Side-chain swaps in an antibody against phiLf G5P

Our target is G5P, a DNA-binding protein from Xanthomonas phage phiLf. The site is a loop of charged and hydrophobic residues, together with the neighboring strands. Every structure and binding outcome here is a computer prediction, not a measurement.

The target sequence is: MKVQIMSSAVAVRSFPAREGKPATHFREQTAAVLREGDFPLPFTIGLDEDQPPYGEGFYIIDPKSLQNNKFGGLEFGRRIRLIPDLTAKLQQQPAKVG

Our starting antibody Fv is: VH: QVQLQESGPGLVKPSETLSLTCTVSGFSVSDYNLHWVRQAPGKGLEWLGVIFKNGVRAYNTPFTSRLTISVDTSKNQFSLKLSSVTAADTAVYYCARSDGASLPHWGQGTLVTVSS VL: EIVLTQSPDFQSVTPKEKVTITCRASQSVDSKLHWYQQKPDQSPKLLIKHISTLESGIPSRFSGSGSGTDFTLTINSLEAEDAATYYCQQTHTLRATFGQGTKLEIK

The two are predicted to dock like this:
């Protein structure tokens, strides 16, 4: 499952401290799933606190992002992780010479 | 019955903000992905960006710092703002709606000239 | 960025002839390659979606073919009303791109 990142920009959503809980910050990037027959499907990908943002480029979803739900089906876990799609880079190399 | 119509000023001064509105009928702006495309005089088509029905925006790389696409569901409209314009931004601007992965529905286009 | 390169840039053609326009992508766009016609002072009109699927209301003399990176628009018997500029478009990636256009004129 191929994913595109258009920008390394990180959006931060902050939630104020509440009774017994510290303030929380969510770091997010905009991503899109590249799929057959349809325009890319946009989604927000969450980053761990110590995770560097993804750079612009093409990725695949790390299969370790999947887990079972309580009905025996598949779902994504707490974090979707991306790994670089090296096949996209190889296909793109000849165009960069022009 | 699916219709889109661009409106806005035809003349904008350099360094100012170009602001256009697309009024739609035959569908709700909240149900579809909505695009802006432009065409400089005598040149080809240039995709500017999209606002998805879930509110996510994606902009063509040269415009990421200057372009804002917004939706007004109460007026059934979506809009484009392009800041810090130059003569290079002179073009016919089209709004369009995608159906799946293609663009079958386009507005008539509006010429915007950037001149002193 | 996916670059689409059309060929030719311009062609002067005689009615009833077969016309072929090519579009080459800098990388694979899967099946998300579409063709548009634009007549002077008009908005673009979708002709063919997904390489070869004819849009409703488009005459059957138009056809599309190709795969991966190499695509072709064919007009099997050109009519005078087909004088226009033709664009290919990819929507495989978020930055949807258009080819530079191919202008057809009637001799």
């Amino acid at each position: 499952m191929k994913v595109q990142i258009m920008s390394s920009a990180v959006a931060v959503r902050s939630f104020p401290a509440r009774e017994g809980k510290p303030a929380t910050h969510f770091r997010e990037q905009t991503a899109a799933v590249l799929r057959e027959g349809d325009f890319p499907l946009p989604f927000t990908i969450g980053l761990d606190e110590d995770q560097p943002p993804y750079g612009e480029g093409f990725y695949i979803i790390d299969p370790k992002s999947l887990q079972n739900n309580k009905f025996g089906g598949l779902e994504f876990g707490r974090r979707i992780r991306l790994i670089p799609d090296l096949t996209a880079k190889l296909q793109q190399q000849p165009a960069k010479v022009g | 019955q699916v219709q889109l119509q661009e409106s806005g000023p035809g003349l904008v001064k350099p360094s100012e903000t170009l602001s256009l509105t697309c009024t739609v009928s035959g569908f709700s702006v909240s149900d579809y992905n909505l695009h802006w495309v432009r065409q400089a005089p005598g040149k080809g088509l240039e995709w500017l960006g999209v606002i998805f029905k879930n509110g996510v925006r994606a902009y063509n790389t040269p415009f990421t710092s200057r372009l804002t696409i917004s939706v007004d569901t109460s007026k059934n409209q979506f809009s484009l703002k392009l800041s810090s314009v130059t003569a290079a931004d002179t073009a016919v601007y089209y709004c369009a709606r995608s159906d799946g992965a293609s663009l079958p529905h386009w507005g008539q286009g509006t010429l915007v000239t950037v001149s002193s | 960025e996916i670059v689409l390169t059309q060929s030719p840039d311009f062609q002067s053609v005689t009615p009833k002839e077969k016309v072929t326009i090519t579009c080459r992508a800098s990388q694979s766009v899967d099946s998300k390659l579409h063709w548009y016609q634009q007549k002077p002072d008009q908005s673009p009109k979708l002709l063919i979606k997904h390489i070869s699927t004819l849009e409703s209301g488009i005459p059957s003399r138009f056809s599309g073919s190709g795969s991966g990176t190499d695509f072709t628009l064919t007009i099997n018997s050109l009519e005078a009303e087909d004088a226009a500029t033709y664009y290919c478009q990819q929507t495989h990636t978020l930055r949807a791109t258009f080819g530079q256009g191919t202008k057809l004129e009637i001799k």

H: and L: mark the antibody's heavy and light chains, each numbered sequentially, and residues without a prefix are the target's. At the outset, H:His35, H:Val50, H:Phe52 and L:Thr91 surround Phe39. L:Lys32 hydrogen-bonds to the backbone of Arg35 and Asp38, while L:Leu94 lies against Met6, Ala32 and Pro40. We compare each trial with the best design so far, the parent sequence.

We begin with H:F52M in CDR-H2. What this swap does, basically, is leave predicted binding as it was. The ring touches Phe39 and Pro42, whereas methionine touches Leu41 and Pro42, plausibly an even trade of hydrophobic contacts. We keep the parent sequence.

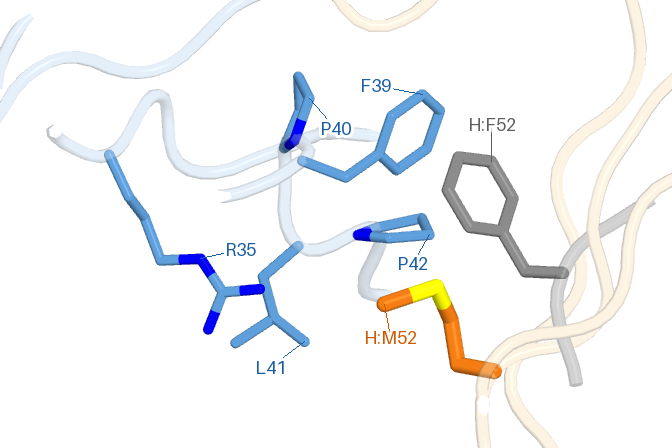
H:F52M is shown with the old side chain gray, the new one orange, and target residues including Phe39, Leu41 and Pro42 blue. The close-ups each come from a single predicted structure, whose polar contacts are dashed; the text follows the consensus of the predictions, so the two can differ.

Next we compute L:T93I + L:R95P against the parent sequence, and the outcome is positive for binding. In CDR-L3, isoleucine keeps threonine's contact with Phe58, while proline only grazes Met6, where arginine rested. Between them, L:Leu94 gains Phe39 and loses Ala32. Proline restricts the backbone, so it may hold this loop in a useful shape. Both swaps go forward.

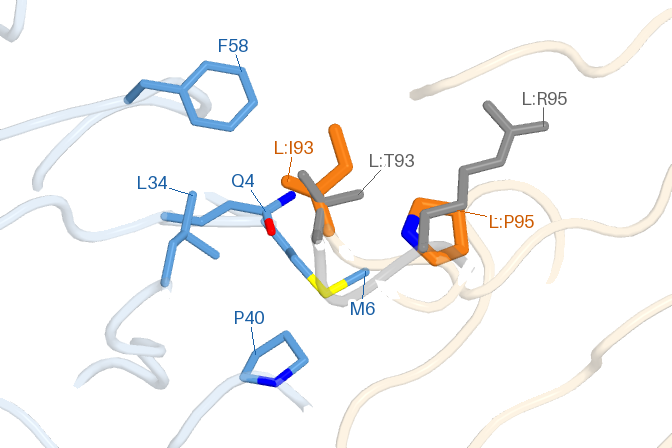
L:T93I + L:R95P appear with Gln4, Met6, Pro40 and Phe58.

Carrying L:T91E, the binder is predicted to bind far worse than the parent sequence. This CDR-L3 threonine sits against Phe39, and with glutamate the complex cannot be placed reliably. Burying a charge beside that ring is probably costly, and threonine stays.

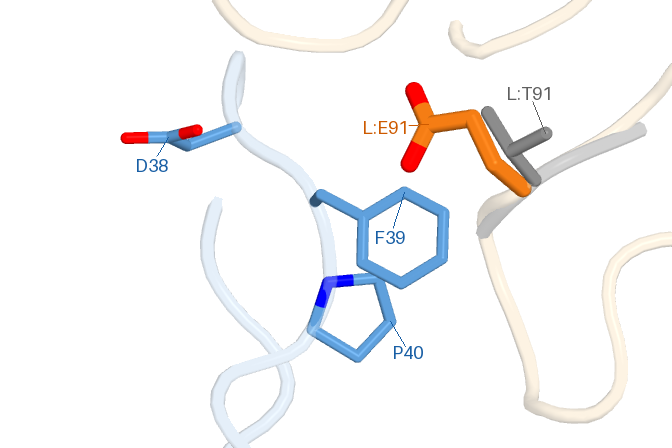
L:T91E is drawn beside Asp38, Phe39 and Pro40.

What H:G100W + L:Q27S does is leave modelled binding about the same. In CDR-H3, glycine's faint contact with Phe39 gives way to tryptophan against Asp38, and the CDR-L1 serine picks up Gln92. L:Asp70 also forms a salt bridge with Lys96, but contacts near the target's end may be too mobile to matter. Neither swap is kept.

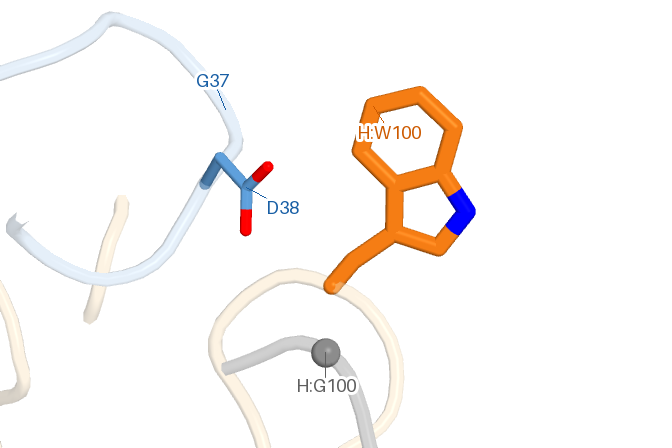
H:G100W is shown with Gly37 and Asp38.

Computed against the parent sequence, H:F52M + H:V56W comes out negative for binding. Both CDR-H2 positions retain their partners, with methionine adding Leu41 and tryptophan adding Thr44, so these contacts don't explain the loss. Elsewhere, L:Arg24 approaches the like-charged Lys96. Since methionine alone was neutral earlier, the bulky tryptophan is the likelier cause. We drop the pair.

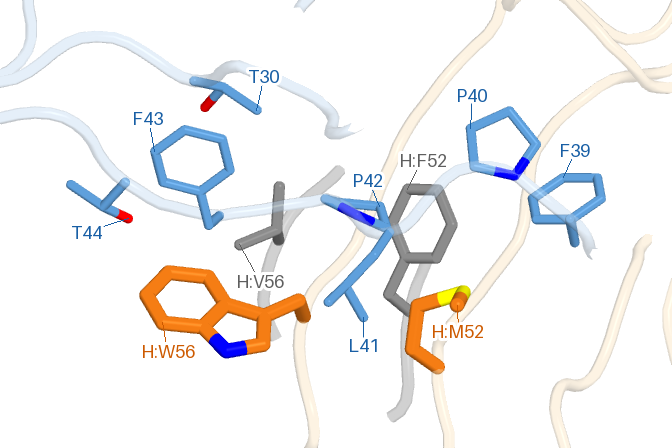
H:F52M + H:V56W appear alongside the target stretch from Phe39 to Thr44.

With L:H50T + L:H92L, the binder is expected to bind worse than the parent sequence. L:His50 in CDR-L2 rests on Gly37, and L:His92 in CDR-L3 brushes Leu34 and Pro40. The variant has no dependable bound structure, so we can't say which swap is responsible. Both histidines stay.

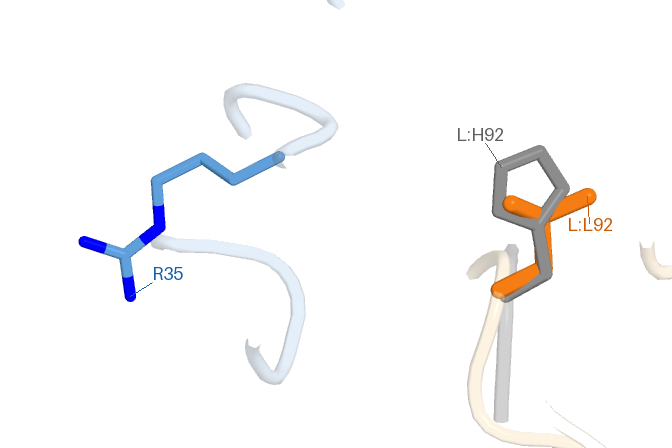
L:H92L is drawn with Arg35.

The effect of L:Q27T + L:S31A is, basically, to leave predicted binding where it was. In CDR-L1, L:Gln27 has no stable partner and L:Ser31 only skims Gly37. Neither replacement holds on to the target, which suggests that little is at stake here. The parent sequence stands.

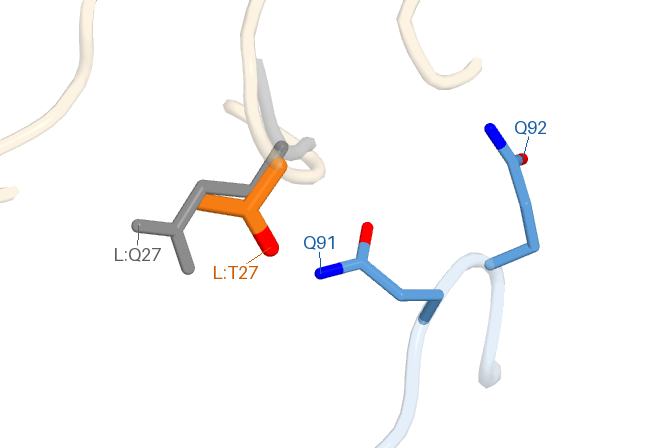
L:Q27T is shown with Gln91 and Gln92.

We compute L:H92Q against the parent sequence, and the result is flat for binding. Glutamine brushes Leu34 and Pro40 just as histidine does, so the ring seems dispensable, though we don't adopt the swap.

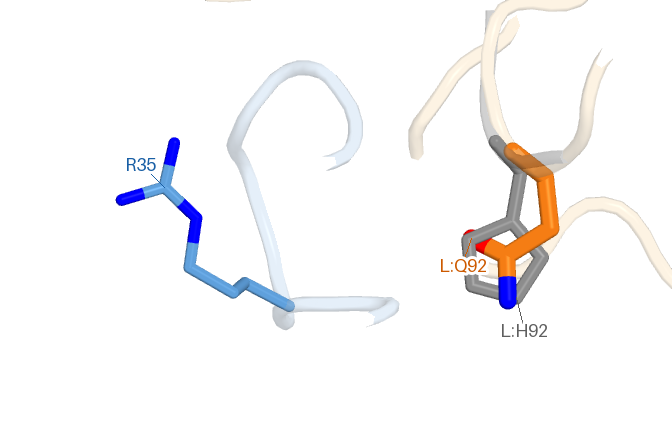
L:H92Q appears with Arg35.

Carrying H:G100W + L:D30R, the antibody is predicted to bind like the parent sequence. Tryptophan again meets Asp38. In CDR-L1, arginine replaces a repulsion from Glu36 with a salt bridge, but aspartate's hydrogen bond to the Gly37 backbone goes, as does the contact of L:Lys32 with Gly37. Gains and losses may cancel, and neither swap goes forward.

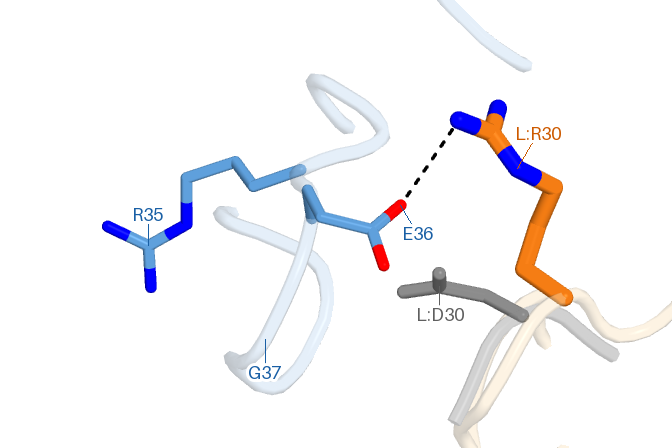
L:D30R is drawn with Arg35, Glu36 and Gly37.

What H:N33Y + H:F52V does is sharply reduce predicted binding. H:Asn33 in CDR-H1 has no lasting target contact, while H:Phe52 lies against Phe39 and Pro42. No trustworthy arrangement emerges for the variant. Tyrosine might crowd the site, or branched valine might fit poorly, but this trial can't separate them. We discard both.

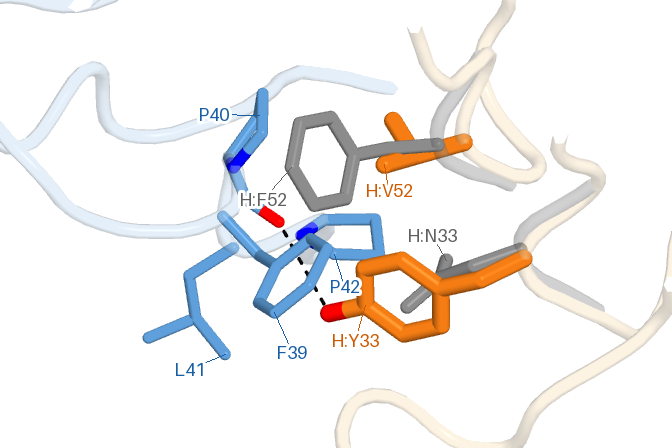
H:N33Y + H:F52V are shown near Phe39 and Pro42, with the old binder laid onto the new pose.

Set against the parent sequence, L:I93T computes as flat for binding. The restored threonine still touches Phe58 and also reaches Gln4. This points to L:R95P as the likely source of the earlier pair's gain. The parent sequence keeps its isoleucine.

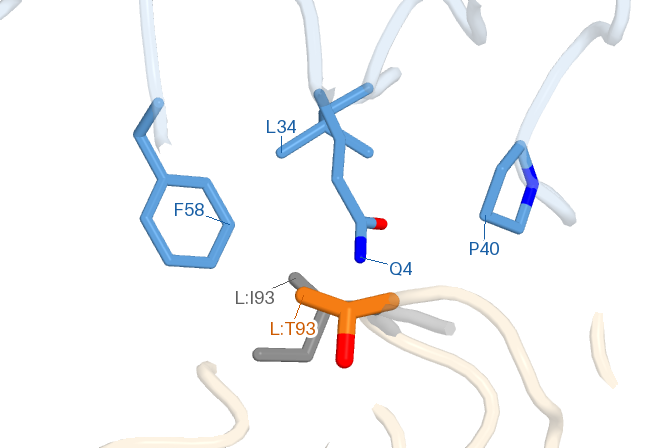
L:I93T appears with Gln4, Leu34, Pro40 and Phe58.

With H:H35F in CDR-H1, the binder is expected to bind much like the parent sequence. Either ring sits against Phe39, apparently serving equally well, and histidine stays.

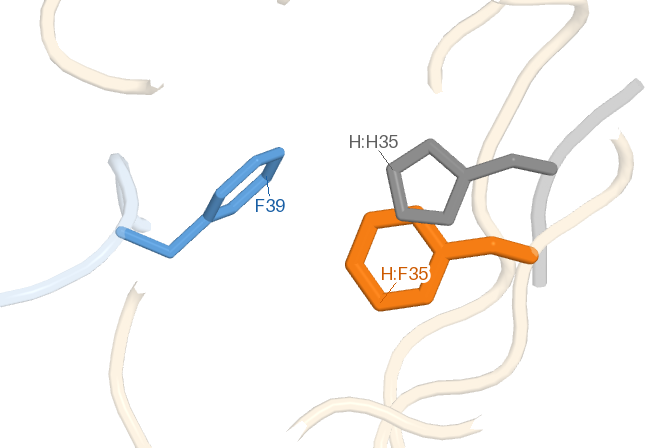
H:H35F is drawn beside Phe39.

What H:R57P does, basically, is boost predicted binding slightly. This CDR-H2 arginine only grazes Thr30, and proline lightly touches Thr30 and Pro42. Such faint contacts explain little, so the benefit may come from a stiffer loop. We carry the swap forward.

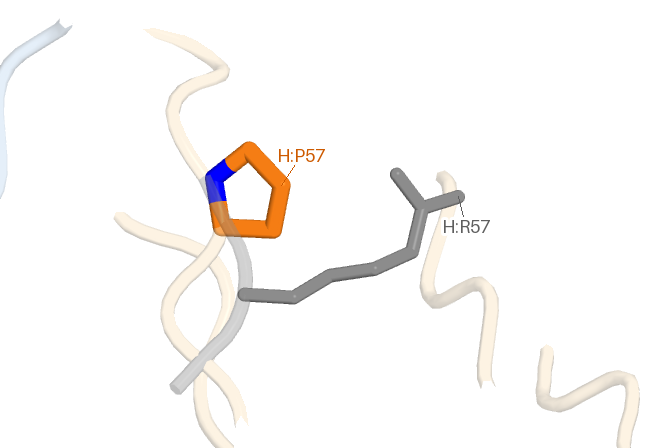
H:R57P is shown with no target residue near enough to draw.

Computing H:L103F against the parent sequence gives a positive outcome for binding. The CDR-H3 leucine has no consistent partner, but phenylalanine reaches Phe39. Packing ring against ring probably outweighs the contacts lost between H:Phe52 and Pro40 and between H:Val56 and Phe43. The swap joins the parent sequence.

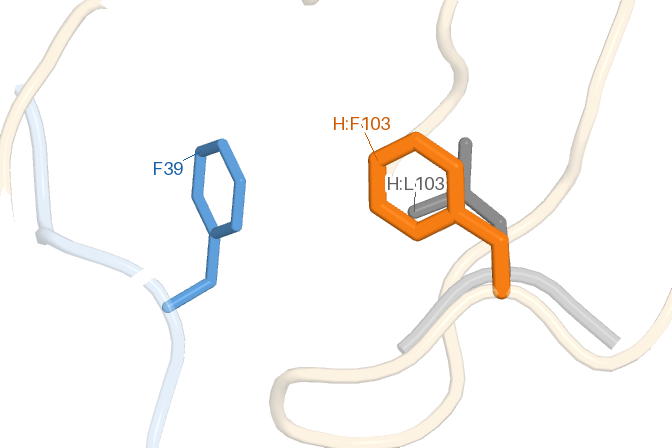
H:L103F appears with Phe39.

Carrying H:F52S, the binder is predicted to bind better than the parent sequence. Phenylalanine presses on Phe39, Leu41 and Pro42, while serine merely skims the latter two. However, H:Gly100 now makes a backbone-to-backbone hydrogen bond with Phe39, H:Val56 regains Phe43, and L:Lys32 meets Glu36. With H:Phe103 in place, removing bulk here may let the target loop settle more snugly. We keep the serine.

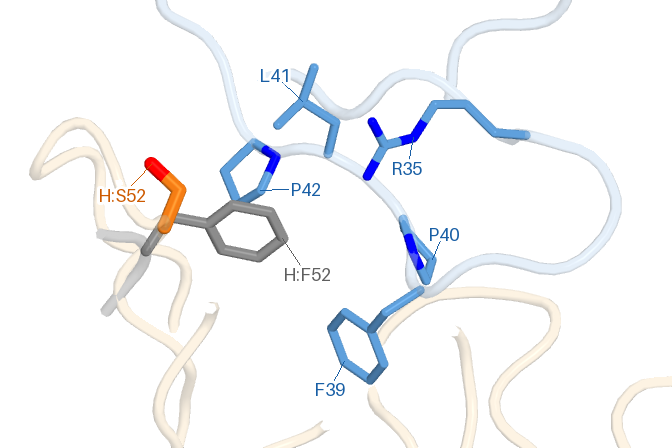
H:F52S is drawn with Phe39, Pro40, Leu41 and Pro42.

The best design of the series therefore carries H:F52S + H:R57P + H:L103F + L:T93I + L:R95P. Its predicted binding is far better than the start's, with moderate confidence in the modelled interface.

Its sequence is: VH: QVQLQESGPGLVKPSETLSLTCTVSGFSVSDYNLHWVRQAPGKGLEWLGVISKNGVPAYNTPFTSRLTISVDTSKNQFSLKLSSVTAADTAVYYCARSDGASFPHWGQGTLVTVSS VL: EIVLTQSPDFQSVTPKEKVTITCRASQSVDSKLHWYQQKPDQSPKLLIKHISTLESGIPSRFSGSGSGTDFTLTINSLEAEDAATYYCQQTHILPATFGQGTKLEIK

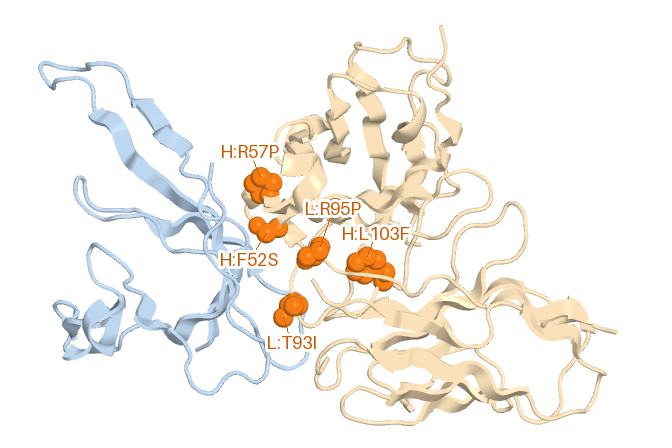
The whole final complex shows the target in pale blue, the binder in pale orange, and side chains that differ from the start as orange spheres.

So what does this target want? The predictions favor an uncharged, largely aromatic pocket for Phe39, lined by H:Phe103, H:Trp47, H:Val50, L:Thr91, L:Ala96 and either histidine or phenylalanine at H:35. With that pocket, they prefer a small serine at H:52, alongside the backbone hydrogen bond from H:Gly100.

Around the pocket, the favored design has L:Lys32 bonding to the target loop's backbone, L:His50 against Gly37, and a compact H:Val56 on Pro42 and Phe43. L:Leu94 supplies hydrophobic packing and a backbone hydrogen bond to Gln4. Proline appears to help at L:95 and, slightly, at H:57.

The predictions argue against glutamate at L:91, probably against tryptophan at H:56, and against the pairs H:N33Y + H:F52V and L:H50T + L:H92L. Variants that add salt bridges at the rim show no net predicted gain, so the fit around Phe39 deserves attention first.